# Nanobody edits at the interface with 7-carboxy-7-deazaguanine synthase

The target is 7-carboxy-7-deazaguanine synthase from a Chthoniobacterales bacterium.

Target sequence: MRYPLAPNPIFWTIQGEGHLRGQQMCFVRLAGCSVGCPGCDTDYRKQEMATPEEIAARADAIVPANARERWVWLTGGEPTDHKLPELIAALRERRFSIALATSGHREVVAEVDWLSVSPHHPEKWVQLSGSEVKIVPGLNGFGIEDFRKARPDEQTQFVYRFVQPLSIGKQEDAESLRTCLEFLRGEPEWRLSRQDHHYWNVA

Starting nanobody, numbered sequentially: EVQLVESGGGLVQPGGSLRLSCVGSGRSSIILDQGWYRQAPGQEPEFLARIGELDFTKYADSVKGRFTISRDLAKSTVYLQMDYLKPEDTAVYYCNALIKRTFRLAWGQGTQVTVSS

The predicted pose of the binder on its target:
């Protein structure tokens, strides 16, 4: 099987979001997204195609020799638009731990070590369990309560729950941040996530 | 594969108490968060309680102060202590568990609780 790759598809960096914030890891960015988010900046017209073994070899080649953690952050457009088991198996043969980032518009059928769900549309959110959920107030015009009305917290199961301010480019939206902070005053189970890689100048 | 079996349901008078148990079998070391839900005929399932890492607990407002979730990881068992039961608590009670790696929910088959005046 061959997978379309986003531009600059495979690189070593620091995770800026969620529970794994601060963890160094390999990002693998697949192209293709059926979610249709406004403001998506991925250019799909120049798609490189690669096999699972080619992707795994490229990821392996960029891991620093003394890295104690070998993570792949599988992301891009929407990784669940692709059949992932072959790719995940190839990455595991290279001794990677697998984190999958998804909008949750498809049920995840692959086994992964970390499942990060960031729903983009309340009515298209079907992956209701995972390691973490990140809700972004203002994303596609939806607020926190739009997601929680569609999927009440009690009908989902995530180990960690985040609200994350919307960013436009590298700029965090002040109103979205204010919304997150106000929400958190009443919700001690939830945590703040920020896109810290924007402030670290690693992206 | 994890299988969950609820027990401890039955008939109880209003104001009474019951303790439900949910025993997991299979590879119980891969169980993350566990919870209790209930469903009365013709109604949507209702969340009751959840217990997670470091025994963090959460309760629905409708049962807070009357229901207590706990677990014994060595026995792969989660409990729901239900006190001051009311006729409105009549339902089938289900446990579930979030399974590591698949991140799917395993559900039990349910146990009937009937609170009859």
């Amino acid at each position: 099987m061959r997978y379309p790759l986003a531009p600059n598809p495979i690189f070593w960096t620091i995770q800026g979001e969620g529970h794994l914030r601060g963890q160094q890891m390999c990002f693998v960015r697949l192209a293709g997204c059926s979610v249709g988010c406004p403001g998506c900046d991925t250019d799909y017209r120049k798609q490189e195609m690669a096999t699972p073994e080619e992707i795994a070899a490229r990821a392996d080649a960029i891991v620093p020799a003394n890295a104690r953690e070998r993570w792949v952050w599988l992301t891009g457009g929407e990784p669940t638009d692709h059949k992932l088991p072959e790719l995940i198996a190839a990455l595991r043969e290279r001794r990677f731990s697998i984190a999958l980032a998804t909008s949750g518009h498809r049920e995840v059928v692959a086994e992964v070590d970390w499942l990060s769900v960031s729903p983009h549309h309340p009515e298209k959110w079907v992956q209701l369990s995972g390691s973490e959920v990140k809700i972004v107030p203002g994303l596609n015009g939806f607020g926190i309560e739009d997601f929680r009305k569609a999927r009440p917290d009690e009908q989902t199961q995530f180990v960690y729950r985040f609200v994350q301010p919307l960013s436009i480019g590298k700029q965090e939206d002040a109103e979205s941040l204010r919304t997150c902070l106000e929400f958190l005053r009443g919700e001690p189970e939830w945590r703040l996530s920020r896109q810290d890689h924007h402030y670290w100048n690693v992206a | 594969e994890v299988q969950l079996v609820e027990s401890g349901g039955g008939l109880v008078q209003p104001g009474g108490s019951l303790r439900l148990s949910c025993v997991g079998s299979g590879r119980s070391s891969i169980i993350l968060d566990q919870g209790w839900y209930r469903q009365a005929p013709g109604q949507e399932p209702e969340f009751l309680a959840r217990i997670g890492e470091l025994d963090f607990t959460k309760y629905a407002d409708s049962v807070k102060g009357r229901f207590t979730i706990s677990r014994d990881l060595a026995k792969s068992t989660v409990y729901l202590q239900m006190d001051y039961l009311k006729p409105e608590d009549t339902a089938v009670y289900y446990c579930n568990a979030l399974i590591k790696r698949t991140f799917r929910l395993a559900w039990g088959q349910g146990t009937q609780v009937t609170v009859s005046s």

All structures and outcomes described here are computed predictions, with no experimental measurement behind them.

## 1. R101H

R101H, in the binder's CDR3, is predicted to boost binding over the starting design. Arginine lies near the target's R92, another positive charge. Histidine keeps the backbone-to-backbone hydrogen bond with target V112 and adds a further bond to that backbone. Being mostly neutral, it probably also relieves repulsion. The edit is carried forward.

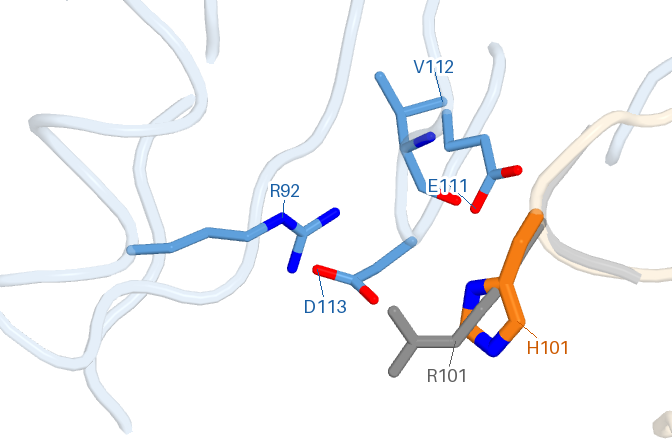
R101H beside target R92, V112 and D113, with the old side chain gray, the new one orange and target residues blue. Only one of the repeated predictions is pictured each time, with dashes for its possible hydrogen bonds; the description keeps to bonds found in a majority of the models.

## 2. L98Y

With L98Y in CDR3, predicted affinity decreases sharply against the best design so far. Leucine only grazes target S129, G130, Q157 and V159, while the tyrosine design has no reliably modelled complex. The ring may be too bulky here, and L98 stays.

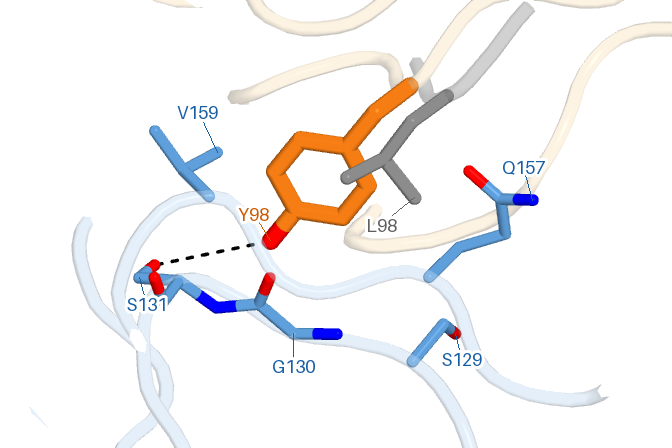
L98Y near target S129, G130, Q157 and V159.

## 3. F103I

The CDR3 edit F103I is predicted to be very harmful. Phenylalanine nestles against the target's strand residues W114 and L115 and loop residues V112, D113, G130 and S131, while its backbone hydrogen-bonds to S129. With isoleucine, the binder's placement becomes uncertain, possibly because a branched side chain cannot replace a broad, flat ring. F103 is retained.

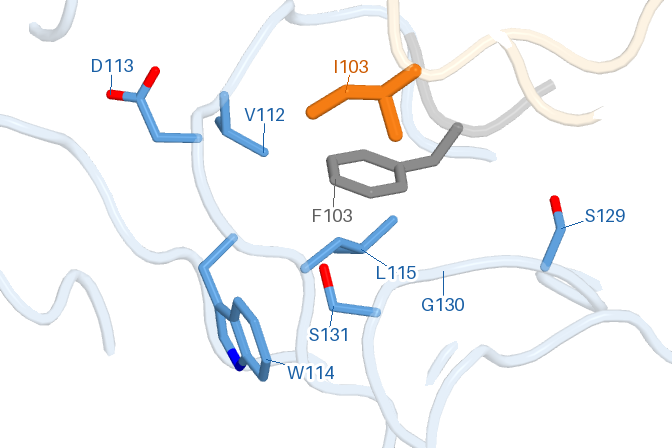
F103I laid onto the earlier design's pose, with target V112 to L115 and S129 to S131.

## 4. R104H

Predicted binding is reduced by R104H in CDR3. Arginine rests against target E107, forms a salt bridge with it and hydrogen-bonds to the backbone of V108. Histidine keeps only the V108 bond, suggesting that arginine's reach and charge matter in this design. The edit is dropped.

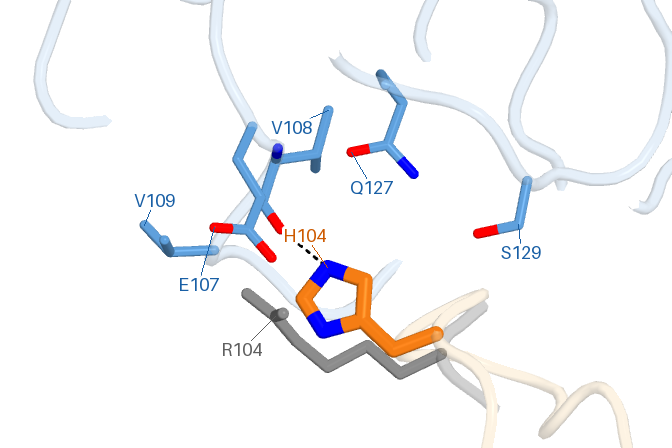
R104H near target E107 and V108.

## 5. F103Y

F103Y is predicted to diminish binding. Tyrosine gains hydrogen bonds to target S131 and the D113 backbone, but loses the packing against D113 and W114. The new bonds apparently fail to make up for the altered fit, and phenylalanine stays.

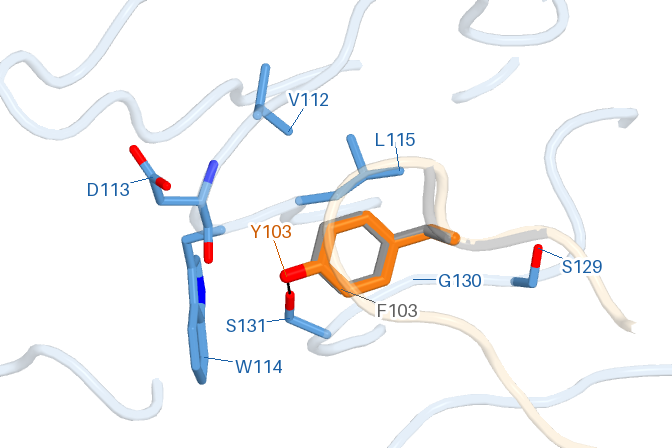
F103Y with target D113, W114, L115 and S131.

## 6. E53R

E53R reverses a charge in CDR2, and predicted affinity decreases greatly. Glutamate hydrogen-bonds to Y160 on a target strand, whereas no dependable arrangement emerges for the arginine design. A carboxylate readily accepts a bond from a tyrosine hydroxyl and arginine does not, which may explain the loss. E53 is kept.

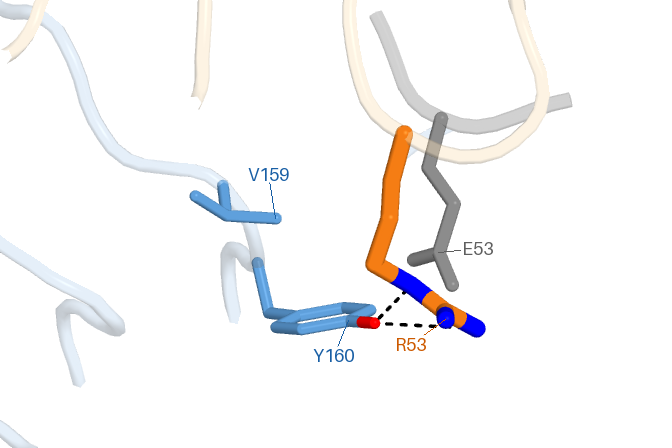
E53R beside target V159 and Y160.

## 7. L105V

Predicted binding is improved by L105V in CDR3. Both side chains lie against target Q157, so the contacts do not explain the gain, although the smaller, less flexible valine might fit more easily. The edit joins R101H in the best design so far.

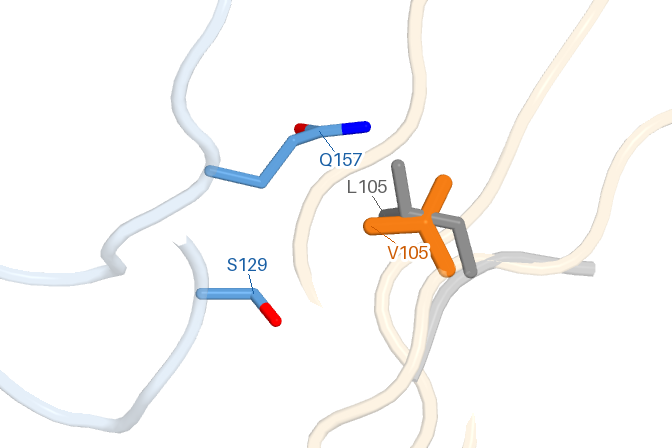
L105V near target S129 and Q157.

## 8. R50Y

In CDR2, R50Y is predicted to diminish binding severely. Arginine forms a salt bridge with target E189, despite lying near the positively charged R161. Tyrosine merely brushes target F158. Losing the charge pair seems to outweigh any relief from repulsion, and R50 remains.

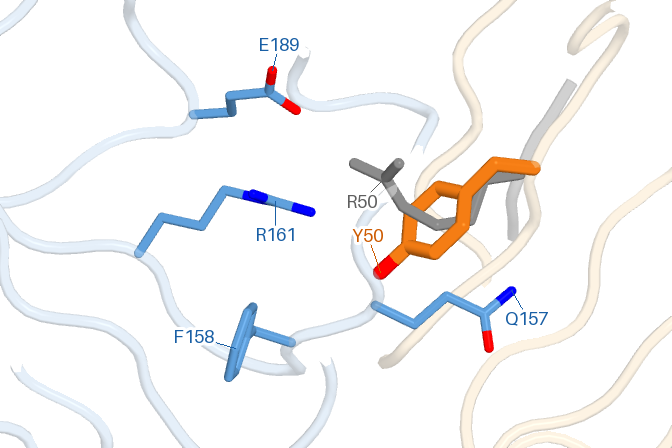
R50Y with target F158, R161 and E189.

## 9. F103H

With F103H, predicted binding is much reduced. Histidine still meets target W114, L115 and G130, keeps the S129 bond and adds one to the V112 backbone, but loses packing against V112, D113 and S131. Elsewhere, binder L98 loses its contact with target Q157, and binder R104 its bond to target V108. The smaller, more polar ring may unsettle the loop, and it is not adopted.

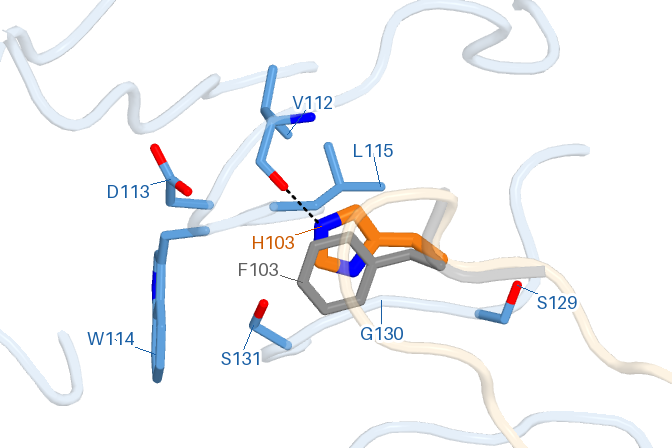
F103H among target V112, W114, L115 and G130.

## 10. V105D

V105D is predicted to be strongly harmful. Valine offers target Q157 a nonpolar surface, while the aspartate design cannot be placed on the target with certainty. Partly burying a charge is a plausible cost. Valine is retained.

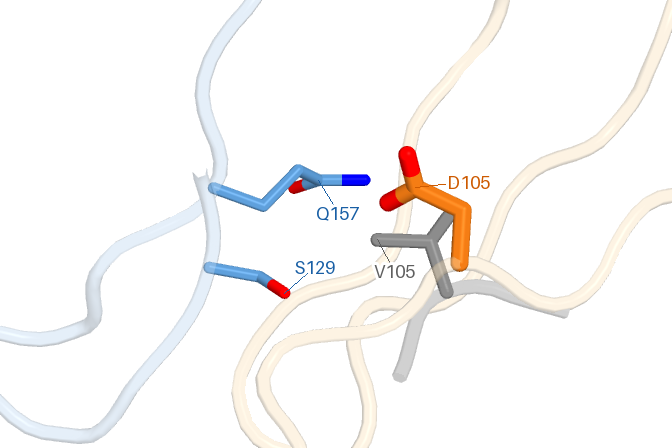
V105D laid onto the earlier design's pose, near target S129 and Q157.

## 11. T102I

Predicted affinity decreases with T102I in CDR3. Both residues sit against target E111, so the contacts leave the difference unexplained. A small polar side chain may simply suit this acidic neighbour better. T102 stays.

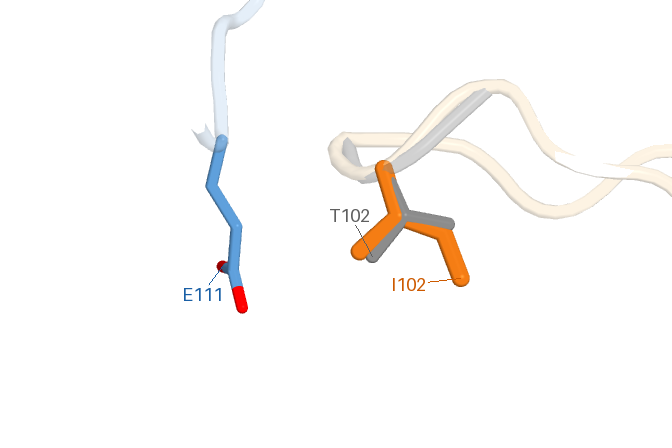
T102I beside target E111.

## 12. F103L

F103L brings a large decrease in predicted affinity. Leucine holds on to target V112, W114, L115, S129 and G130, but not D113 or S131. Binder H101 also loses its hydrogen bonds to target V112, and binder R50 its salt bridge to target E189. Hydrophobicity alone appears insufficient to seat the binder, and the edit is discarded.

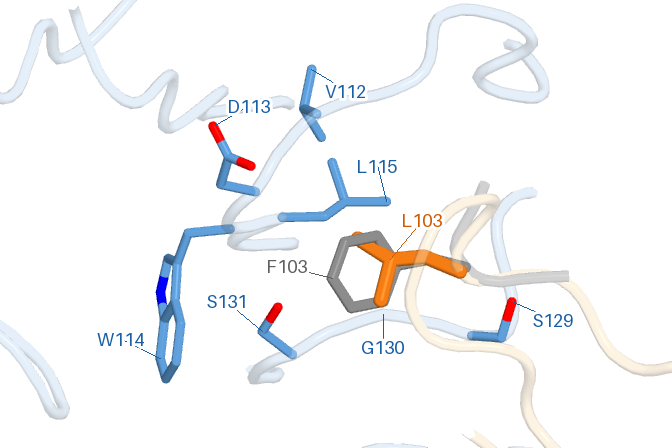
F103L with target V112 to L115 and S129 to S131.

## 13. F103S

Predicted binding is greatly reduced by F103S. Phenylalanine spans the target patch around W114 and G130, whereas the serine design yields no trustworthy binding geometry. Serine is probably too small and polar to cover this surface, and F103 is kept.

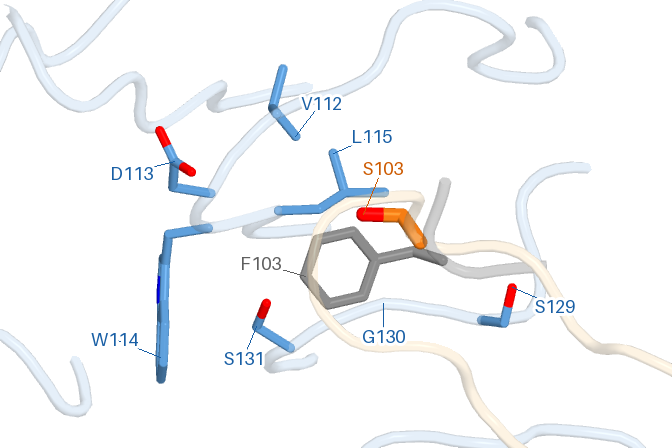
F103S near target W114, L115, G130 and S131.

## 14. V105H

V105H is predicted to diminish binding markedly. Valine's contact with target Q157 gives way to a complex too uncertain to interpret. Together with the leucine and aspartate results, this suggests a preference for a compact, nonpolar side chain. V105 remains.

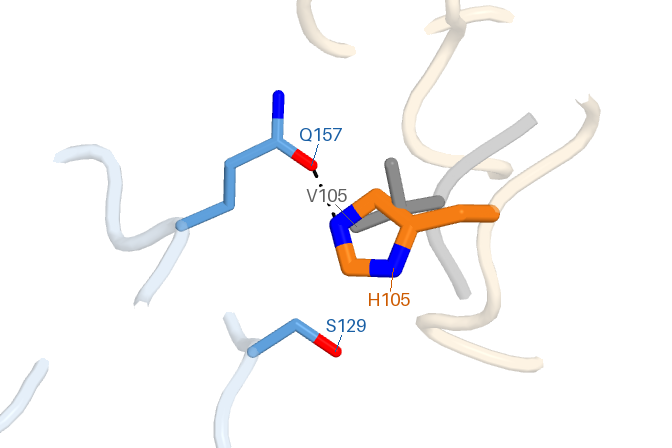
V105H beside target S129 and Q157.

## 15. D33L

The CDR1 edit D33L is predicted to be helpful. Aspartate makes only glancing contact with target Q157, F158 and V159, whereas leucine packs against them, probably because it better suits this largely nonpolar stretch. Binder Y37 replaces N96 as a hydrogen-bond partner of target Q157, and binder R104 loses its bond to the target's V108 backbone. The edit is carried forward.

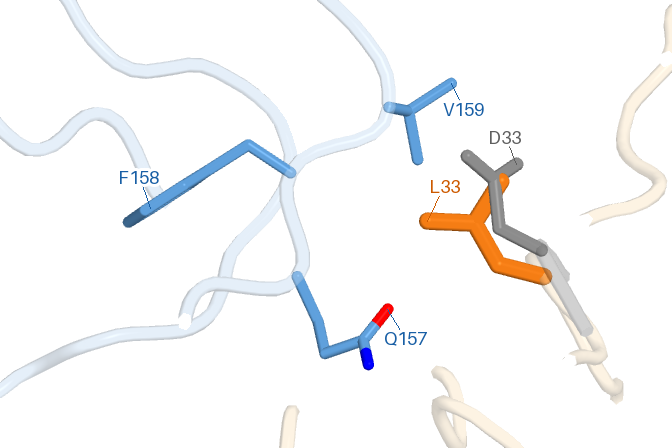
D33L with target Q157, F158 and V159.

## 16. Q34L

Predicted binding is essentially unchanged by Q34L in CDR1. Neither side chain touches the target consistently. The hydrogen bond from binder N96 to target Q157 returns without evident benefit, and the edit is not kept.

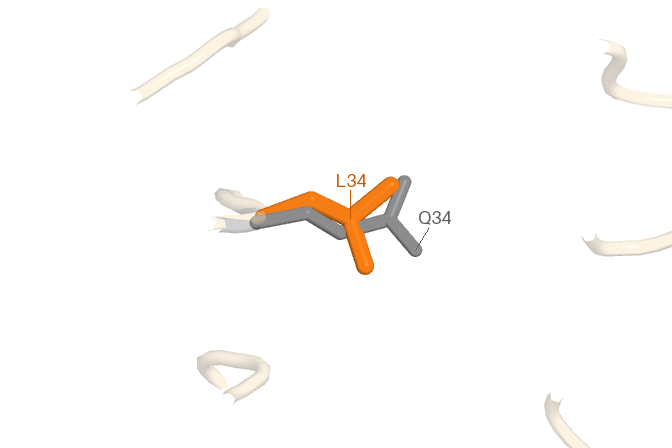
Q34L, with no target residue close enough to be drawn.

## The best design

The best design overall is D33L+R101H+L105V. Its interface is modelled with confidence, and its predicted binding is greatly improved over the start.

Final sequence: EVQLVESGGGLVQPGGSLRLSCVGSGRSSIILLQGWYRQAPGQEPEFLARIGELDFTKYADSVKGRFTISRDLAKSTVYLQMDYLKPEDTAVYYCNALIKHTFRVAWGQGTQVTVSS

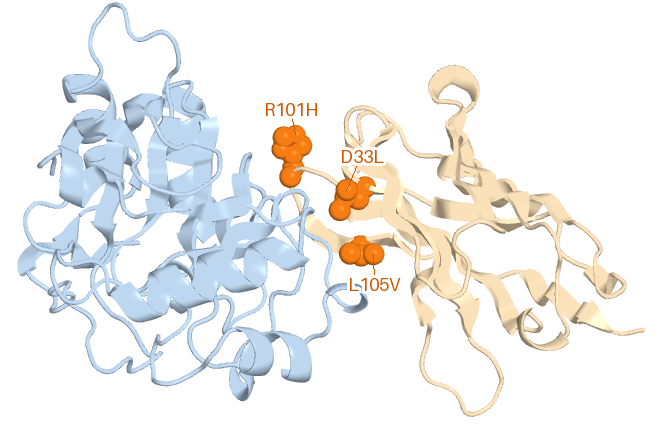
The whole final complex, with the target pale blue, the binder pale orange and the side chains from D33L+R101H+L105V as orange spheres.

## What this target wants from a binder

The predictions favor phenylalanine at binder position 103, lying across the target patch formed by V112 to L115 and S129 to S131. Tyrosine is predicted to be harmful there, and histidine, leucine, isoleucine and serine much more so. Nearby in CDR3, the predictions prefer histidine to arginine at 101, threonine to isoleucine at 102 and arginine to histidine at 104.

Around target Q157 to V159, they favor suitably sized nonpolar side chains: leucine at binder positions 33 and 98, and valine at 105. Aspartate at 33 or 105, histidine at 105 and tyrosine at 98 are best avoided.

In CDR2, they favor keeping E53, the partner of target Y160, and R50. The salt bridges of binder R50 and R104 are absent from the final model, however, so those pairings may not be essential. That model also places binder L32 against target V159, binder K58 in a salt bridge with target E189, and framework Y37 and F47 against the target's helix residue E154, although no edit tests their contributions.